Scientist: The target is a DUF4926 domain-containing protein.

Target sequence: MTLATCTGSKIACFEFMEDYHTTAITNQYITVITRDGIAWHVPVYDGDTYEVTDSDGNTAIFVV

Starting minibinder: SRYRLLRALKEAAERELSPEDRAFFLRGLSENNDLWDRWSRRPSLALAREIMDEIERKQGPEYTGGSFGDLRERALRVMALAIAAVQ

Modelled complex:
Amino acid sequence: MTLATCTGSKIACFEFMEDYHTTAITNQYITVITRDGIAWHVPVYDGDTYEVTDSDGNTAIFVV
Amino acid sequence: SRYRLLRALKEAAERELSPEDRAFFLRGLSENNDLWDRWSRRPSLALAREIMDEIERKQGPEYTGGSFGDLRERALRVMALAIAAVQ
Repeated sequence: MTLATCTGSKIACFEFMEDYHTTAITNQYITVITRDGIAWHVPVYDGDTYEVTDSDGNTAIFVV
Repeated sequence: SRYRLLRALKEAAERELSPEDRAFFLRGLSENNDLWDRWSRRPSLALAREIMDEIERKQGPEYTGGSFGDLRERALRVMALAIAAVQ
């Protein structure tokens, strides 16, 4: 099981510099699991960075 | 990779900073995320100093851990240790 490190967040359930479990890692996306078990689809942004935007326009960024 | 740099930074911060100073430092990085993003992609001590200057300007008035200069010195050491760990 691989961890993703949040390196920036305006999304409440993701904390800066905290690690989160992943259930899939590809060159197109990762699936990141919140502390309360919710799965998020996080597409690749560039190279080794993955970025998701919620419905309010807030972003979270991850490095694996 | 950036993952190795970020891990080294977290480990150095845990060793070199009190829990309160570490929280303040990490919050400062988060609040200056554009400079942090630049540093994380191309780390350097020059950019680390720029980051600490901005943290002091923006968040320094809220610092209650004593001298900001002491925090700055230790935080710069943390960032230097992270750079060294990945070279």

All structures and outcomes here are computed predictions, not measurements.

The first mutant is R2K+Y3T. Binder R2 forms a salt bridge with target D48, hydrogen-bonds to T49 and touches V63, while binder Y3 rests on target V64. Does this pair disrupt association with the target?

Colleague: Yes, association is predicted to suffer, and no reliable bound arrangement emerges. Lysine keeps the charge, so arginine's shape or the tyrosine ring may be what is missed. The start remains the working design.

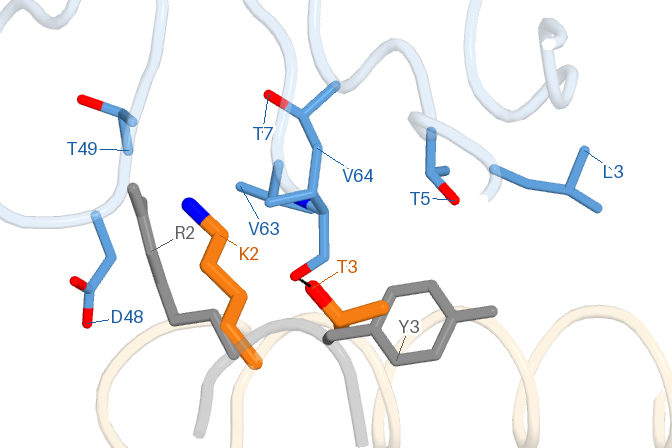
R2K+Y3T near target D48, T49, V63 and V64, with old side chains gray, new ones orange and target residues blue. Each close-up shows one of several predicted models, with close polar atoms joined by dashes; the text goes by what most predictions agree on, which may be fewer bonds.

Scientist: R2L+N33K replaces that same arginine, along with binder N33, which hydrogen-bonds to the backbone of target T7. Is binding lost?

Colleague: Yes, predicted binding declines, and the binder's placement is uncertain. Giving up polar contacts on two helices at once may be the cause, though neither change is isolated.

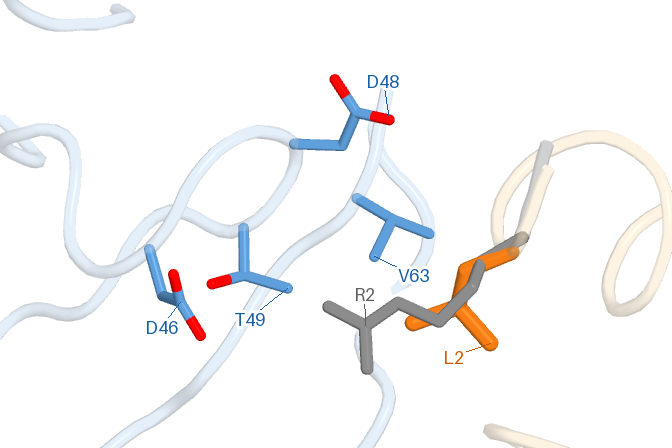
R2L beside target D46, D48, T49 and V63.

Scientist: Binder L26 and W36 both lie against target F16, and W36 also touches target M17 and hydrogen-bonds to T7. How does L26V+W36V change affinity?

Colleague: It probably lowers it sharply. The prediction gives no dependable complex, but two small valines plausibly leave the target's hydrophobic F16 and M17 poorly covered.

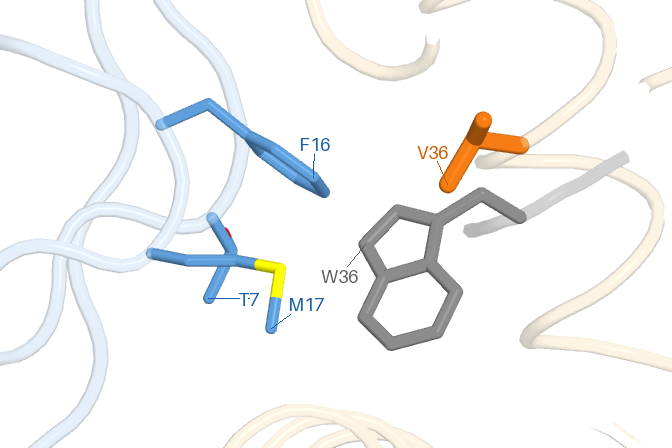
W36V beside target T7, F16 and M17.

Scientist: Binder L6 sits against target T5, M17 and V63, while binder S40 has no consistent partner. Does L6V+S40L disrupt association?

Colleague: No, modelled association is promoted, and this becomes the working design. V6 keeps leucine's partners and adds target T7, which L40 also touches. Binder Y3 takes over from R2 against target V63, while R2 and W36 each give up a hydrogen bond. More nonpolar contact around target T7 may outweigh those losses, but either change could be responsible.

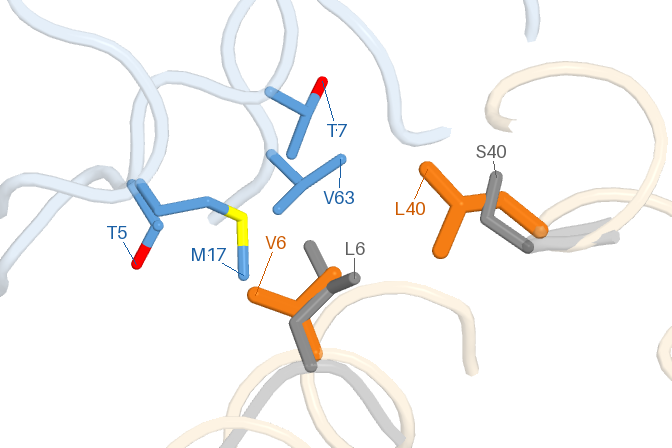
L6V+S40L among target T5, T7, M17 and V63.

Scientist: Binder R7 hydrogen-bonds to target T5 and forms a salt bridge with D19. Binder W36 still covers target F16 and M17 and bonds to the T7 backbone. Is binding lost with R7Q+W36F?

Colleague: No, predicted binding improves, and both changes join the working design. Q7 keeps the bond to target T5, and F36 still covers F16 and M17. The salt bridge and backbone bond disappear, so the contacts don't explain the gain, though a phenyl ring seems sufficient for this patch.

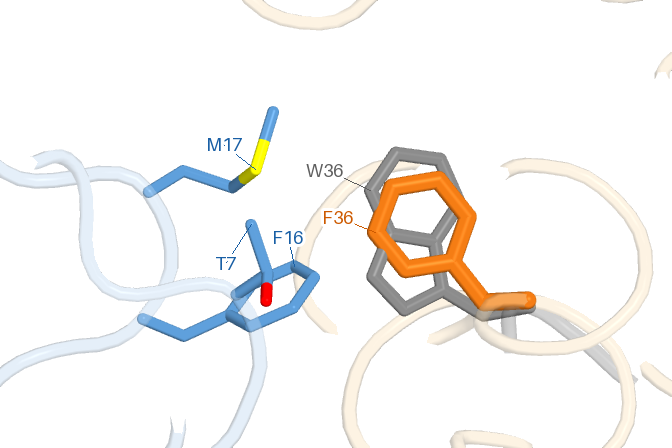
W36F beside target T7, F16 and M17.

Scientist: Q7D+F36I alters those same contacts with target T5, F16 and M17. How does it change affinity?

Colleague: It probably lowers it greatly, with no convincing bound structure predicted. Aspartate may be repelled by nearby target D19, and branched isoleucine may be a poor substitute for a flat ring.

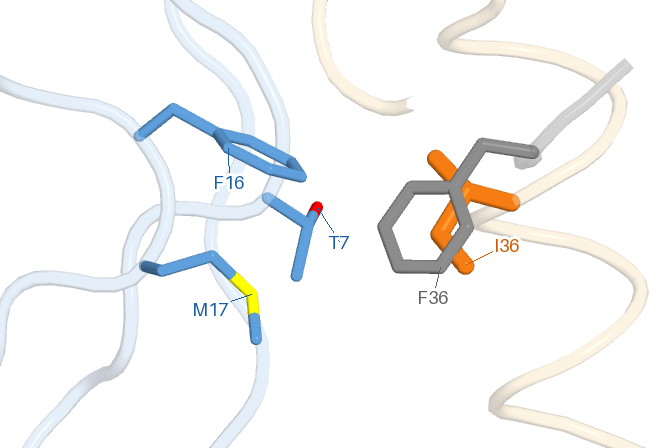
F36I beside target T7, F16 and M17.

Scientist: Binder L29, like F36, leans on target F16. Does L29K+F36M disrupt association?

Colleague: Yes, severely in the prediction, which cannot place the binder reliably. Lysine would bring a charge to a hydrophobic patch, and methionine lacks the ring's rigidity. Either could hurt.

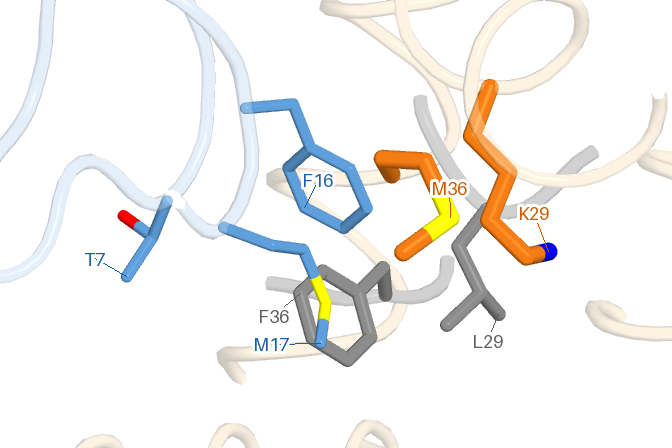
L29K+F36M near target T7, F16 and M17.

Scientist: L29Q+F36W replaces the same two neighbors of target F16. Is binding lost?

Colleague: Yes, computed binding falls steeply, leaving no trustworthy complex. Earlier working designs accommodate W36, so suspicion falls mainly on polar glutamine replacing leucine, although that change isn't tested alone.

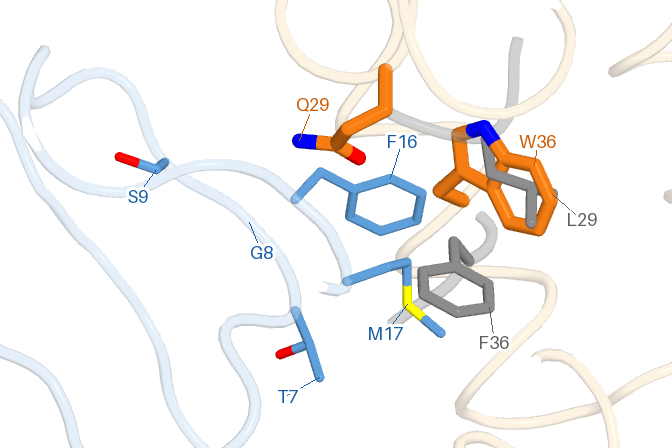
L29Q+F36W near target T7, G8, F16 and M17.

Scientist: Binder S1 only grazes target D48, while binder Y3 lies across target V63 and V64. How does S1A+Y3L change affinity?

Colleague: It is expected to lower it. A1 has no lasting contact, and the new leucine keeps only target V64. Binder R2 gains target V63 and binder Q7 bonds to target D19, but binder V6 loses target T7. Tyrosine's broader ring may span the two valines better.

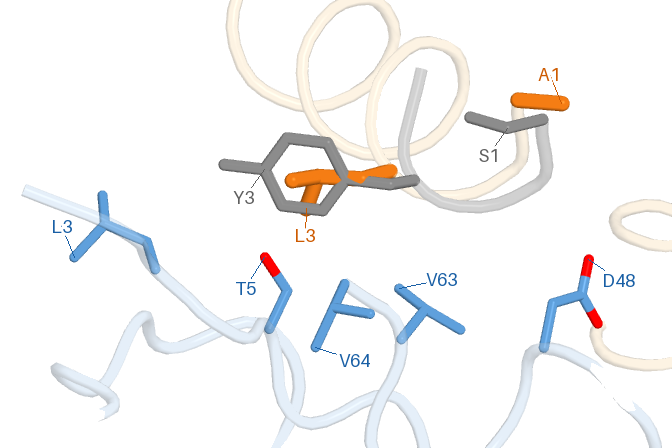
S1A+Y3L near target D48, V63 and V64.

Scientist: Binder V6 nestles among target T5, T7, M17 and V63, and binder Q7 bonds to T5. Does V6E+Q7Y disrupt association?

Colleague: Yes, predicted association is badly disrupted, with no clear docking position. Burying glutamate's charge at the valine site is likely costly, and tyrosine may be too bulky to reproduce glutamine's hydrogen bond.

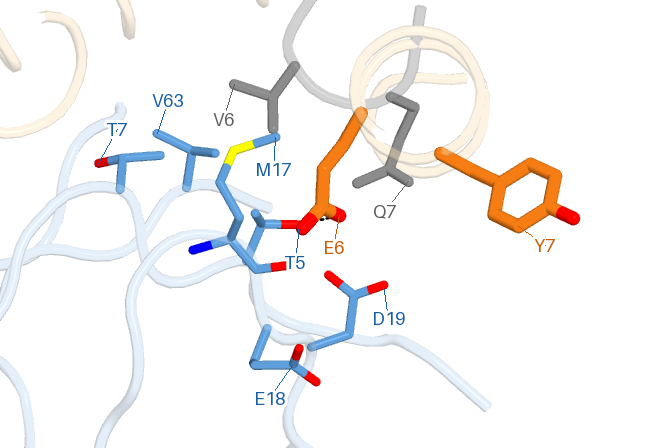
V6E+Q7Y among target T5, T7, M17, D19 and V63.

Scientist: Binder L26 now just brushes target F16 and M17, and binder N33 still bonds to the target's T7 backbone. Is binding lost with L26F+N33S?

Colleague: Yes, modelled binding declines sharply. F26 settles against both hydrophobic residues, but S33 makes no stable contact, and binder V6 loses target V63. Serine may be too short to reach the backbone, and the added ring doesn't appear to compensate.

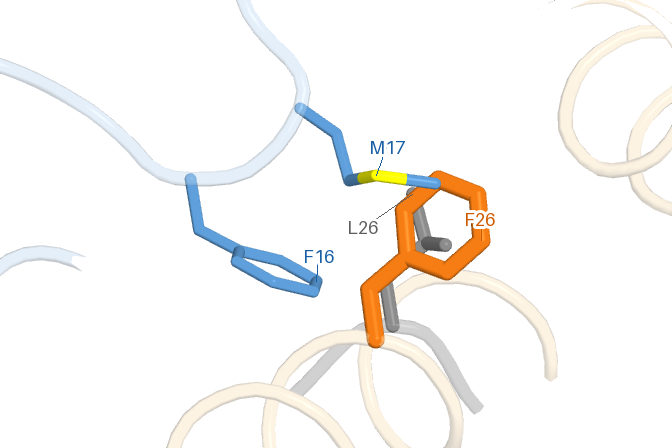
L26F beside target F16 and M17.

Scientist: L26G+L29I replaces both binder leucines next to target F16. How does it change affinity?

Colleague: It probably lowers it a great deal, and the predicted placement is unreliable. Glycine removes a side chain and can loosen a helix, while isoleucine branches closer to the backbone than leucine and may fit less well.

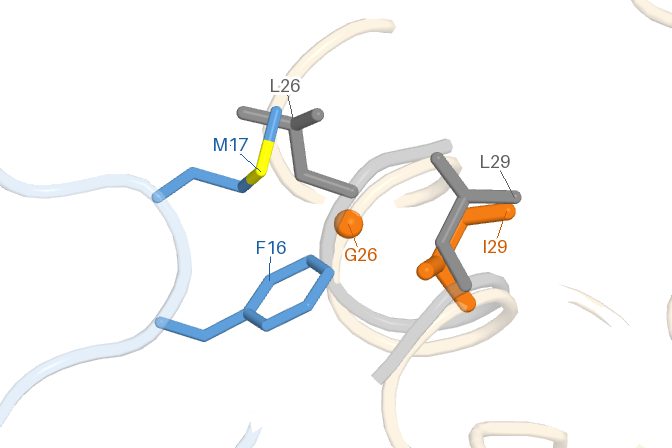
L26G+L29I, laid onto the working design's pose, beside target F16 and M17.

Scientist: Binder R2 now touches target D48 and T49, holding D48 through a salt bridge and a backbone hydrogen bond. Binder D37 has no regular partner. Does R2V+D37Q disrupt association?

Colleague: No, predicted association is strongly promoted, and this becomes the working design. V2 rests on target V63. Q37 hydrogen-bonds to both the backbone and side chain of target T7 and touches I61. Binder L26 also meets target F16 more fully, while binder R41 loses packing against target D46 but keeps its salt bridge. The new contacts plausibly outweigh those given up at D48, though the two changes can't be credited separately.

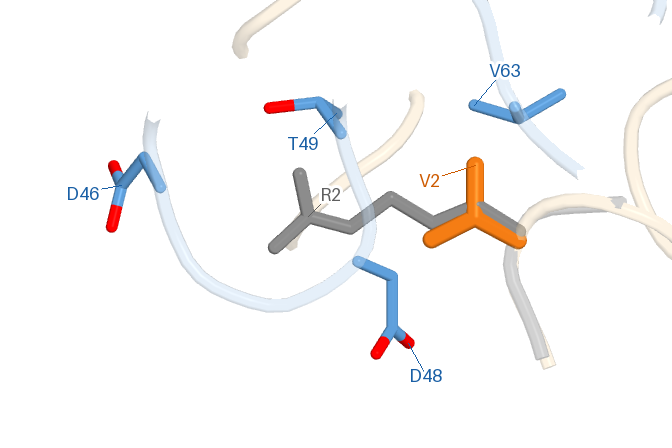
R2V beside target D46, D48, T49 and V63.

Scientist: Binder K10 lies along target M17, bonds to its backbone and forms a salt bridge with D19. K10H+Q37D replaces it and the glutamine that holds target T7 and I61. Is binding lost?

Colleague: Yes, computed binding drops greatly. H10 keeps only the packing against M17, and D37 finds no steady partner. Binder R41 adds contacts with target D46 and T49, but these apparently can't offset the polar interactions lost at both positions.

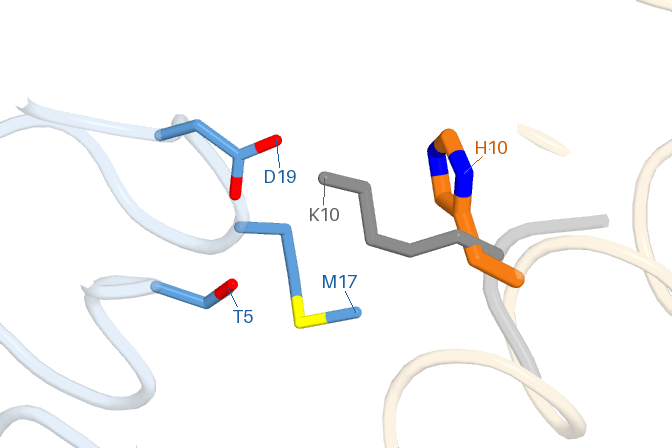
K10H beside target T5, M17 and D19.

Scientist: With binder L29 on target F16, and binder Q37 on target T7 and I61, how does L29P+Q37K change affinity?

Colleague: It probably lowers it drastically, and no credible complex is predicted. Proline may distort the binder's second helix, and lysine can't both donate and accept hydrogen bonds as glutamine's amide does.

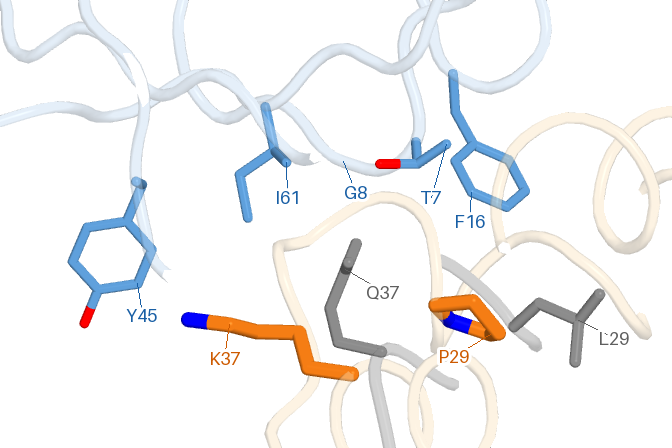
L29P+Q37K near target T7, F16 and I61.

Scientist: Binder V6 still touches target T5, T7, M17 and V63, and binder L29 touches target F16. Does V6Y+L29M disrupt association?

Colleague: Yes, modelled association is much weaker. Y6 keeps valine's partners except V63, and M29 hardly reaches F16. Binder V2 gains target D48 and T49, but binder Q7 and K10 lose their polar bonds to target T5, M17 and D19. The large ring may push the first helix out of position.

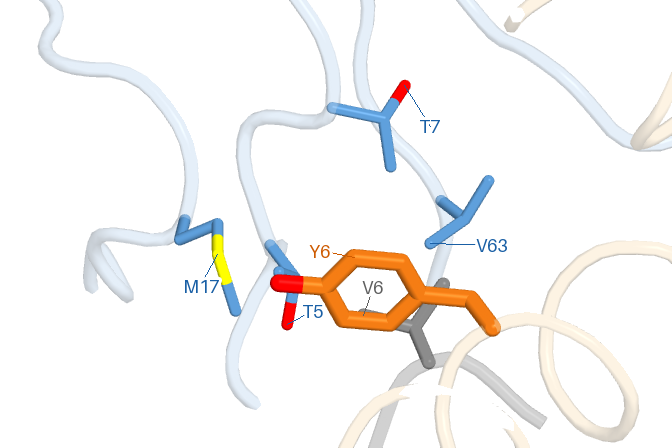
V6Y among target T5, T7, M17 and V63.

Scientist: Which design comes out best overall?

Colleague: The one carrying R2V+L6V+R7Q+W36F+D37Q+S40L. It is predicted to bind far better than the start, with a confidently modelled interface.

Final sequence: SVYRLVQALKEAAERELSPEDRAFFLRGLSENNDLFQRWLRRPSLALAREIMDEIERKQGPEYTGGSFGDLRERALRVMALAIAAVQ

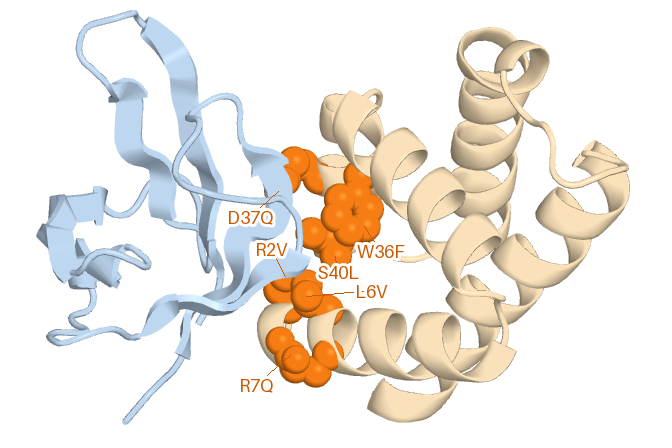
The whole final complex, with the target pale blue, the binder pale orange and side chains that differ from the start as orange spheres.

Scientist: What does this target want from a binder?

Colleague: The predictions favor hydrophobic cover for target F16, M17 and V63, bordered by well-placed hydrogen bonds. Because the changes come in pairs, individual preferences are inferences.

On the binder's first helix, they favor compact valines at 2 and 6 against target V63, and tyrosine at 3 across V63 and V64. Glutamine at 7 bonds to target T5, and lysine at 10 reaches both the M17 backbone and D19.

Around target F16, they favor binder leucines at 26 and 29, alongside S30, and an aromatic ring at 36, phenylalanine in the best design. Target T7 is best served by the binder's neutral amides N33 and Q37, with L40 against it. Binder R41 pairs with target D46, whereas a salt bridge to target D48 appears dispensable.

The predictions argue against charged or bulky residues at binder position 6, polar residues or proline at 29, shrinking 26, removing the rings at 3 and 36, and giving up the hydrogen bonds at 10, 33 and 37.